A binder at this site on a bacterial hydrolase faces a mixed chemical problem: the surface, mostly loops, sets acidic and basic side chains among aromatic ones.

Target sequence: MNSKRYQCSCCNYLTLSSNSDSSFDICPVCYWENDCIQNENPDYEGGANDISLNQAKENYKKYGASDKRFLTYVRPPSEEEISIISAQK

Starting antibody Fv: VH: QVQLQQSDAELVKPGASVKISCKASGYTFTGLNIHWAKQKPEQGLEWIGYIDSYNGETKYNEKFKGKATLTADKSSSTAYMQLNSLTSEDSAVYFCKRLTGSHWGQGTTLTVSS VL: DIQMTQSPASLSVSVGETVTITCRASENINGALAWYQQKQGKSPQLLVYAADELKDGVPSRFSGSGSGTQYSLKINSLQSEDFGSYYCQHDLRERWTFGGGTRLEIK

Numbering is sequential along each chain, and residues without a heavy-chain or light-chain label belong to the target. All structures, and every verdict on whether a mutation helps, harms or preserves binding, are computed rather than measured. The baseline is the best design so far.

Problem: Does heavy-chain R98H improve predicted binding?

Solution: No, it makes it far worse. The CDR-H3 arginine forms a salt bridge with Glu33 and a hydrogen bond to the Ala48 backbone. With histidine, shorter and mostly uncharged, the complex cannot be modelled reliably, suggesting that these contacts anchor it.

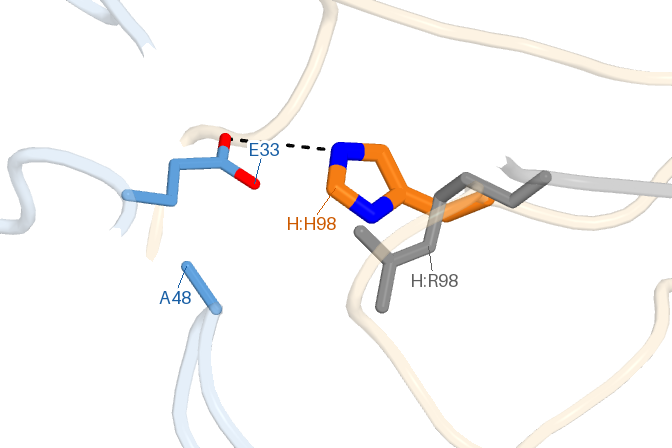
Heavy-chain R98H beside Glu33 and Ala48, with the old side chain gray, the new one orange and target residues blue. These views use one predicted model apiece and draw its polar contacts as dashes; the text counts only contacts that most of the models share.

Problem: Is heavy-chain S102E predicted to strengthen or weaken binding?

Solution: To weaken it greatly. The CDR-H3 serine only grazes Asp50 and Arg69, and the variant finds no dependable placement. A longer, negative side chain may be repelled by Asp50.

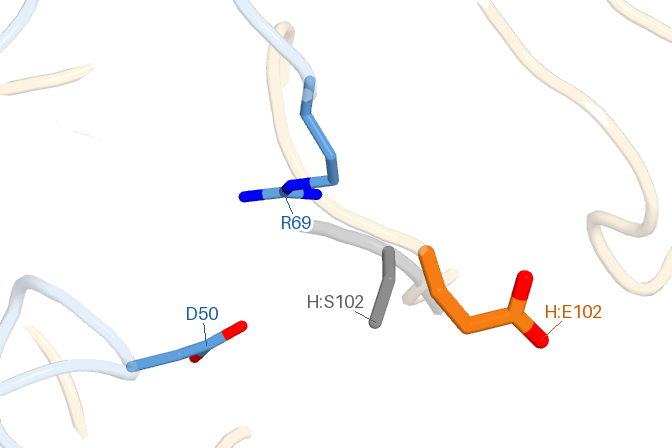
Heavy-chain S102E, overlaid on the earlier pose, near Asp50 and Arg69.

Problem: How should light-chain A32I rank against the baseline?

Solution: Below it in predicted binding. Both side chains rest against Thr72 from CDR-L1, but heavy-chain Tyr27 loses Asp35 and light-chain Tyr49 loses Lys68. The added bulk may shift the antibody.

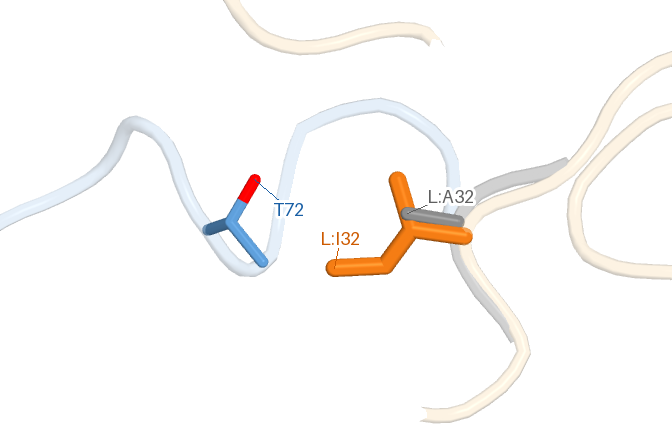
Light-chain A32I at Thr72, with the old binder overlaid on the new pose.

Problem: Is heavy-chain F29Y an improvement or a regression?

Solution: A predicted improvement, and it joins the baseline. This CDR-H1 ring stays against Phe24 while trading Ile37 for Cys36. Tyrosine preserves aromatic packing and adds a hydroxyl, though the contacts do not clearly explain the gain.

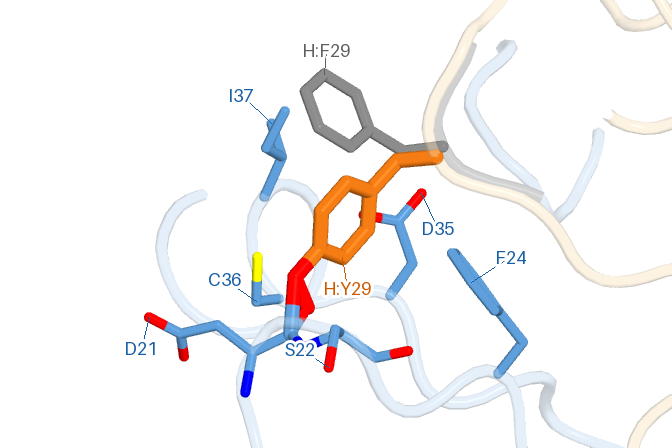
Heavy-chain F29Y among Phe24, Cys36 and Ile37.

Problem: Does heavy-chain R98I improve modelled binding?

Solution: No, it becomes much worse. Isoleucine's side chain can supply neither the Glu33 salt bridge nor the Ala48 hydrogen bond, which plausibly explains why no convincing complex emerges.

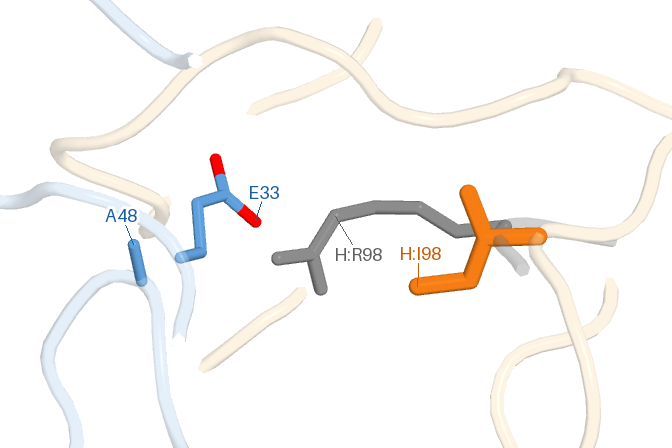
Heavy-chain R98I, overlaid on the earlier pose, near Glu33 and Ala48.

Problem: Is light-chain A32H expected to strengthen or weaken binding?

Solution: To weaken it sharply. Histidine keeps alanine's contact with Thr72 and even adds a hydrogen bond to it. The contacts leave the loss unexplained, although size may again matter.

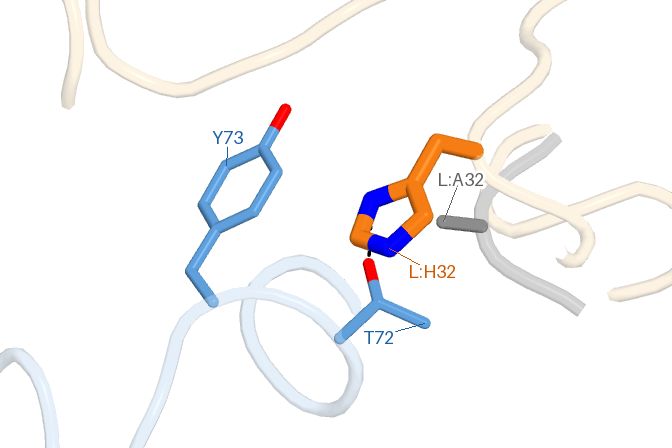
Light-chain A32H beside Thr72 and Tyr73.

Problem: Where does heavy-chain Y54V rank against the baseline?

Solution: Above it in predicted binding, so it is carried forward with heavy-chain F29Y. The CDR-H2 tyrosine hydrogen-bonds to Ser17 and lies against Asp25, whereas valine merely brushes Asp25. Meanwhile, heavy-chain Tyr29 gains packing against Glu33 and Ala48 and a hydrogen bond to Glu33, as heavy-chain Gly31 loses its own. The smaller residue may let the neighbouring loop settle better.

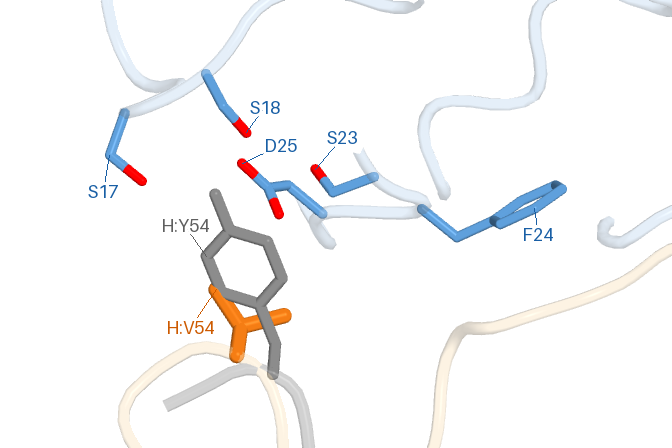
Heavy-chain Y54V near Ser17 and Asp25.

Problem: Is heavy-chain Y27D an improvement or a regression?

Solution: A large predicted regression. The CDR-H1 tyrosine hydrogen-bonds to Asp35 and covers Asp35, Ile37 and Gly47. Aspartate offers only a hydrogen bond to Tyr44, and its charge probably sits poorly near Asp35.

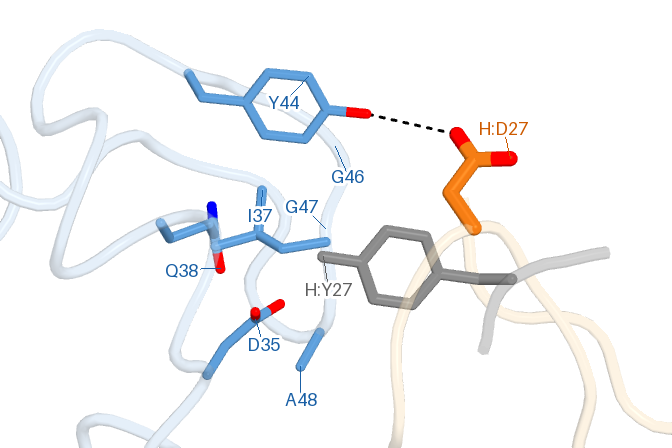
Heavy-chain Y27D among Asp35, Ile37, Tyr44 and Gly47.

Problem: Does heavy-chain Y27N improve predicted binding?

Solution: No, it worsens it. Asparagine gives up the ring's contacts and just reaches Tyr44, while heavy-chain Tyr29 loses Glu33 and Ala48. Since a neutral replacement also suffers, charge is unlikely to be aspartate's only drawback.

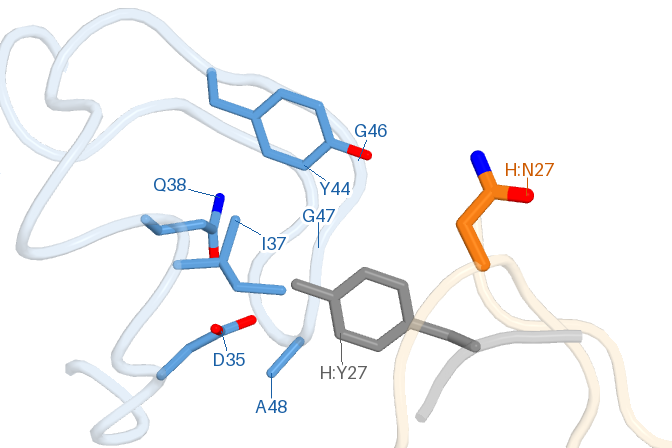
Heavy-chain Y27N near Asp35, Ile37 and Tyr44.

Problem: Is heavy-chain L99G predicted to strengthen or weaken binding?

Solution: To weaken it. Leucine presses against Tyr73, whereas glycine only skims Phe70, and heavy-chain Thr100 swaps its packing from Phe70 to Tyr31. Lost hydrophobic contact and a looser CDR-H3 are plausible causes.

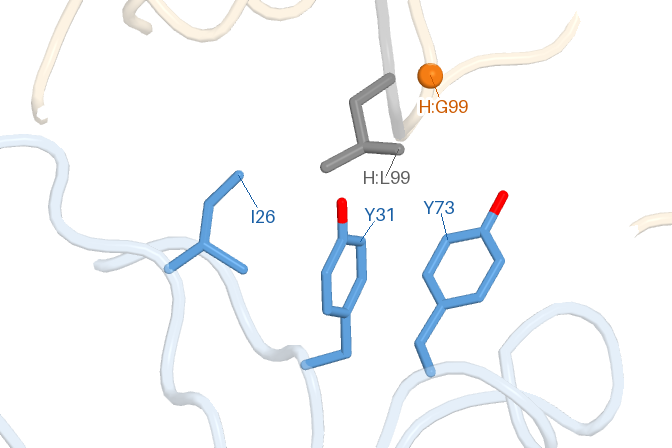
Heavy-chain L99G with Ile26, Tyr31 and Tyr73.

Problem: How should heavy-chain Y27R rank against the baseline?

Solution: Below it in modelled binding. Arginine forms a salt bridge with Asp35 and retains Ile37, but loses packing against Asp35 and Gly47. Complementary charge apparently cannot replace the ring's fit.

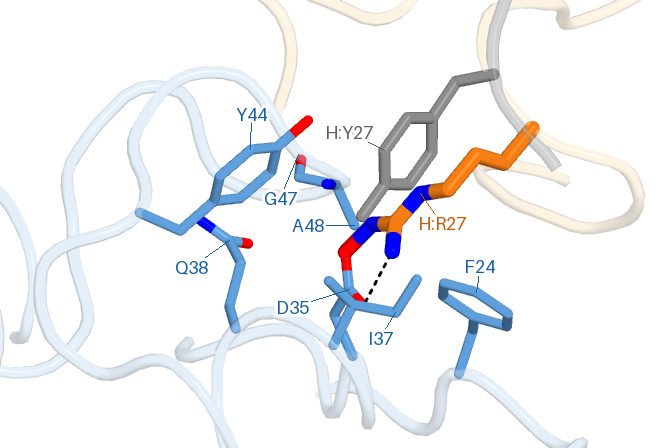
Heavy-chain Y27R beside Asp35, Ile37 and Gly47.

Problem: Is heavy-chain Y27V a step forward or back?

Solution: A predicted step back. Valine keeps only Gly47 of tyrosine's partners, and heavy-chain Tyr29 again loses Glu33 and Ala48. A small hydrophobic group seems insufficient here.

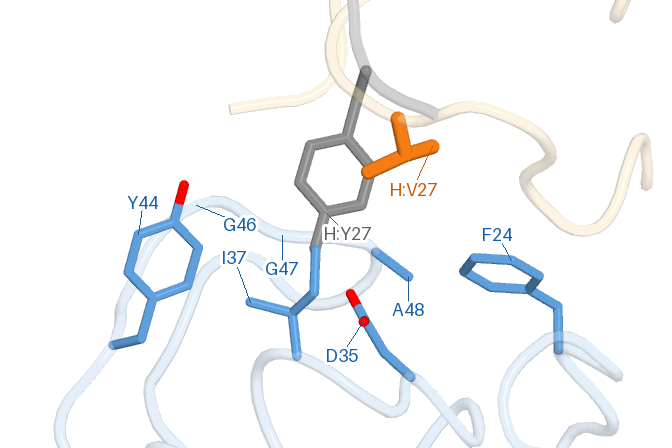
Heavy-chain Y27V near Asp35, Ile37 and Gly47.

Problem: Does heavy-chain R98Y improve computed binding?

Solution: No, it makes it far worse. Tyrosine hydrogen-bonds to both of arginine's partners, Glu33 and the Ala48 backbone, but the salt bridge is gone and heavy-chain Tyr29 loses Glu33. Together with histidine and isoleucine, this points to a need for positive charge.

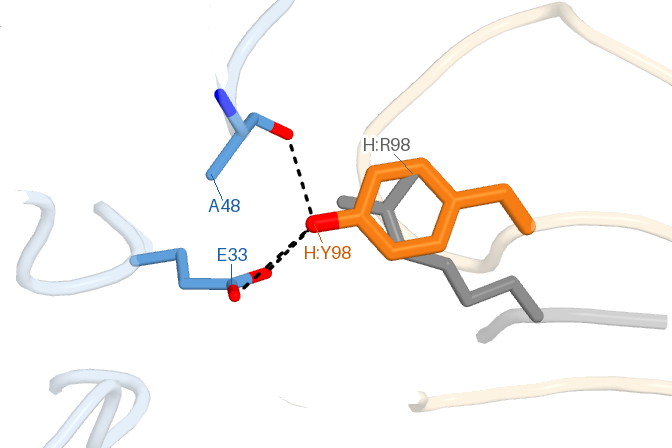
Heavy-chain R98Y beside Glu33 and Ala48.

Problem: Is heavy-chain T100I expected to strengthen or weaken binding?

Solution: Neither; predicted binding stays about the same, and the baseline keeps threonine. Isoleucine preserves this CDR-H3 position's Phe70 contact and backbone hydrogen bond to Arg69. It exchanges a hydrogen bond to Glu33 for packing against Ile26, Glu33 and Asn49, apparently an even trade.

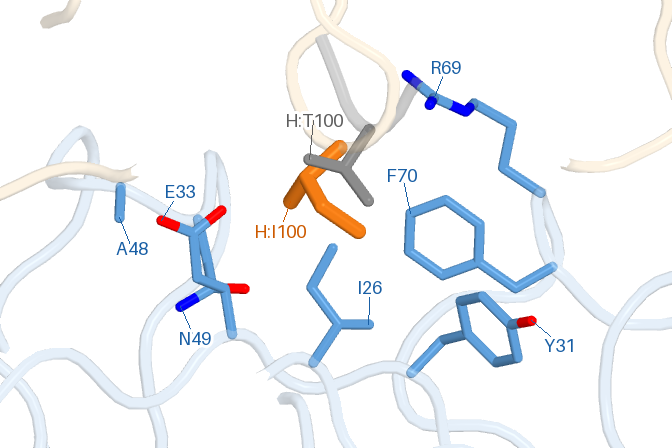
Heavy-chain T100I among Ile26, Glu33, Asn49 and Phe70.

Problem: Where does heavy-chain T100R rank against the baseline?

Solution: Far below it in predicted binding. Arginine gains a Glu33 salt bridge and hydrogen bonds to Asn49 and the Tyr31 backbone. However, heavy-chain Gln1 loses Gly46, heavy-chain Asn33 loses Ile26, and heavy-chain Tyr29 stops packing against Glu33. Accommodating a long, charged side chain may cost more than its bonds return.

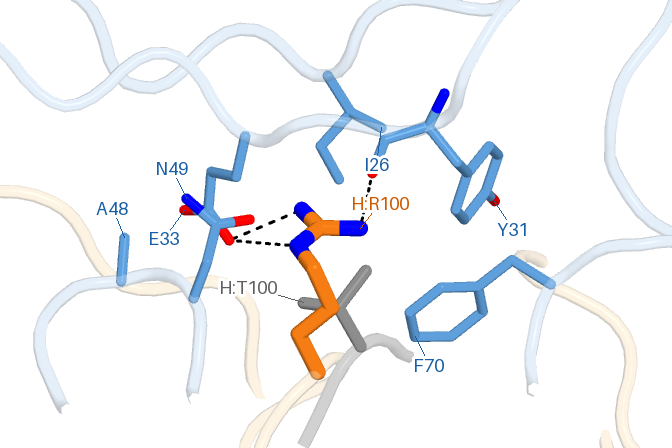
Heavy-chain T100R among Tyr31, Glu33 and Asn49.

Problem: Is light-chain G31D an improvement or a regression?

Solution: Neither; it is predicted to perform on par and is not kept. Glycine and aspartate both scarcely reach Thr72, so this CDR-L1 position appears peripheral.

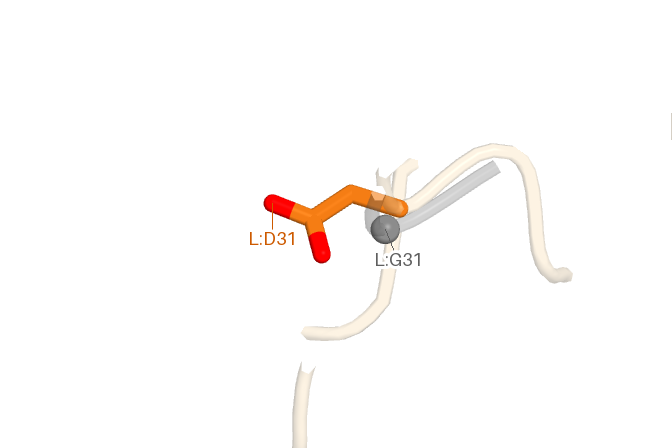
Light-chain G31D, with no target residue close enough to draw.

Problem: Does light-chain A32L improve predicted binding?

Solution: No, it becomes much worse. Leucine meets Thr72 as alanine does, but heavy-chain Tyr29 moves from Glu33 and Ala48 to Cys36 and Ile37. Like isoleucine and histidine, it may be too large for this spot.

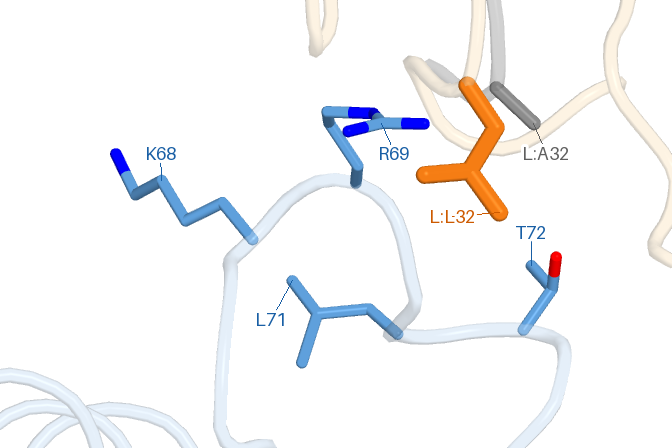
Light-chain A32L near Thr72, with the old binder overlaid on the new pose.

Problem: Is light-chain E53D predicted to strengthen or weaken binding?

Solution: Neither; it is roughly neutral, and the baseline stands. The shorter CDR-L2 acid loses packing against Lys68 but keeps the salt bridge, suggesting that exact length matters little.

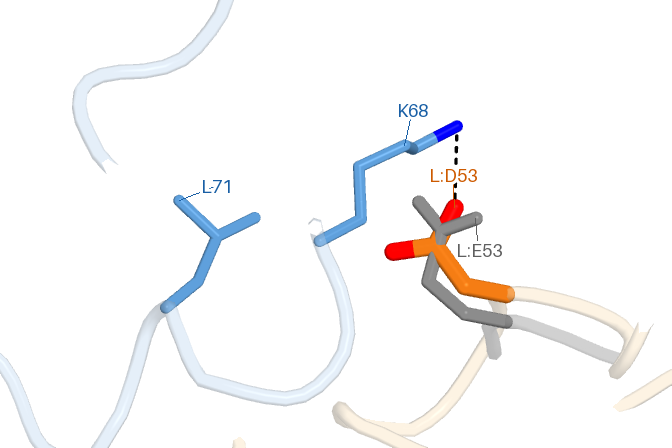
Light-chain E53D beside Lys68 and Leu71.

The best design carries heavy-chain F29Y and Y54V. It is predicted to bind far better than the start, with moderate confidence in the modelled interface.

Final sequence: VH: QVQLQQSDAELVKPGASVKISCKASGYTYTGLNIHWAKQKPEQGLEWIGYIDSVNGETKYNEKFKGKATLTADKSSSTAYMQLNSLTSEDSAVYFCKRLTGSHWGQGTTLTVSS VL: DIQMTQSPASLSVSVGETVTITCRASENINGALAWYQQKQGKSPQLLVYAADELKDGVPSRFSGSGSGTQYSLKINSLQSEDFGSYYCQHDLRERWTFGGGTRLEIK

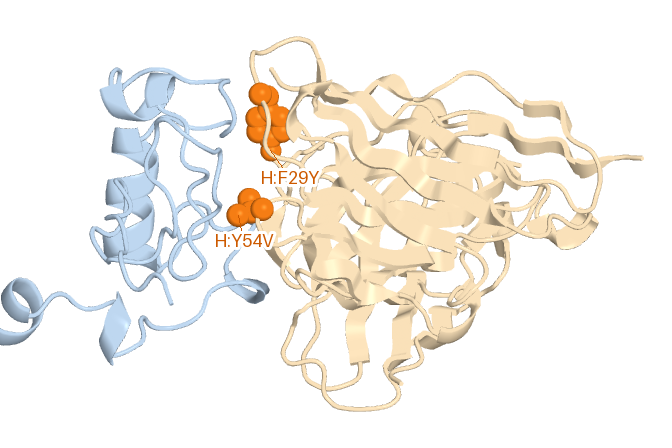
The final complex, with the target pale blue, the binder pale orange and the heavy-chain F29Y and Y54V side chains as orange spheres.

The predictions favor an interface built around heavy-chain Arg98, whose positive charge meets Glu33. Around it they favor aromatic rings that can also hydrogen-bond, with heavy-chain Tyr27 at Asp35 and Ile37 and heavy-chain Tyr29 at Phe24 and Glu33, plus hydrophobic heavy-chain Leu99 against Tyr73. Smaller side chains fare better at heavy-chain Val54 and light-chain Ala32. Heavy-chain position 100 accepts threonine or isoleucine, and light-chain position 53 accepts either acid opposite Lys68.

They disfavor bulk facing Thr72, acids at heavy-chain positions 27 and 102, and arginine at heavy-chain position 100. An added hydrogen bond or salt bridge does not by itself raise predicted binding, so each is best weighed against what changes across the rest of the interface.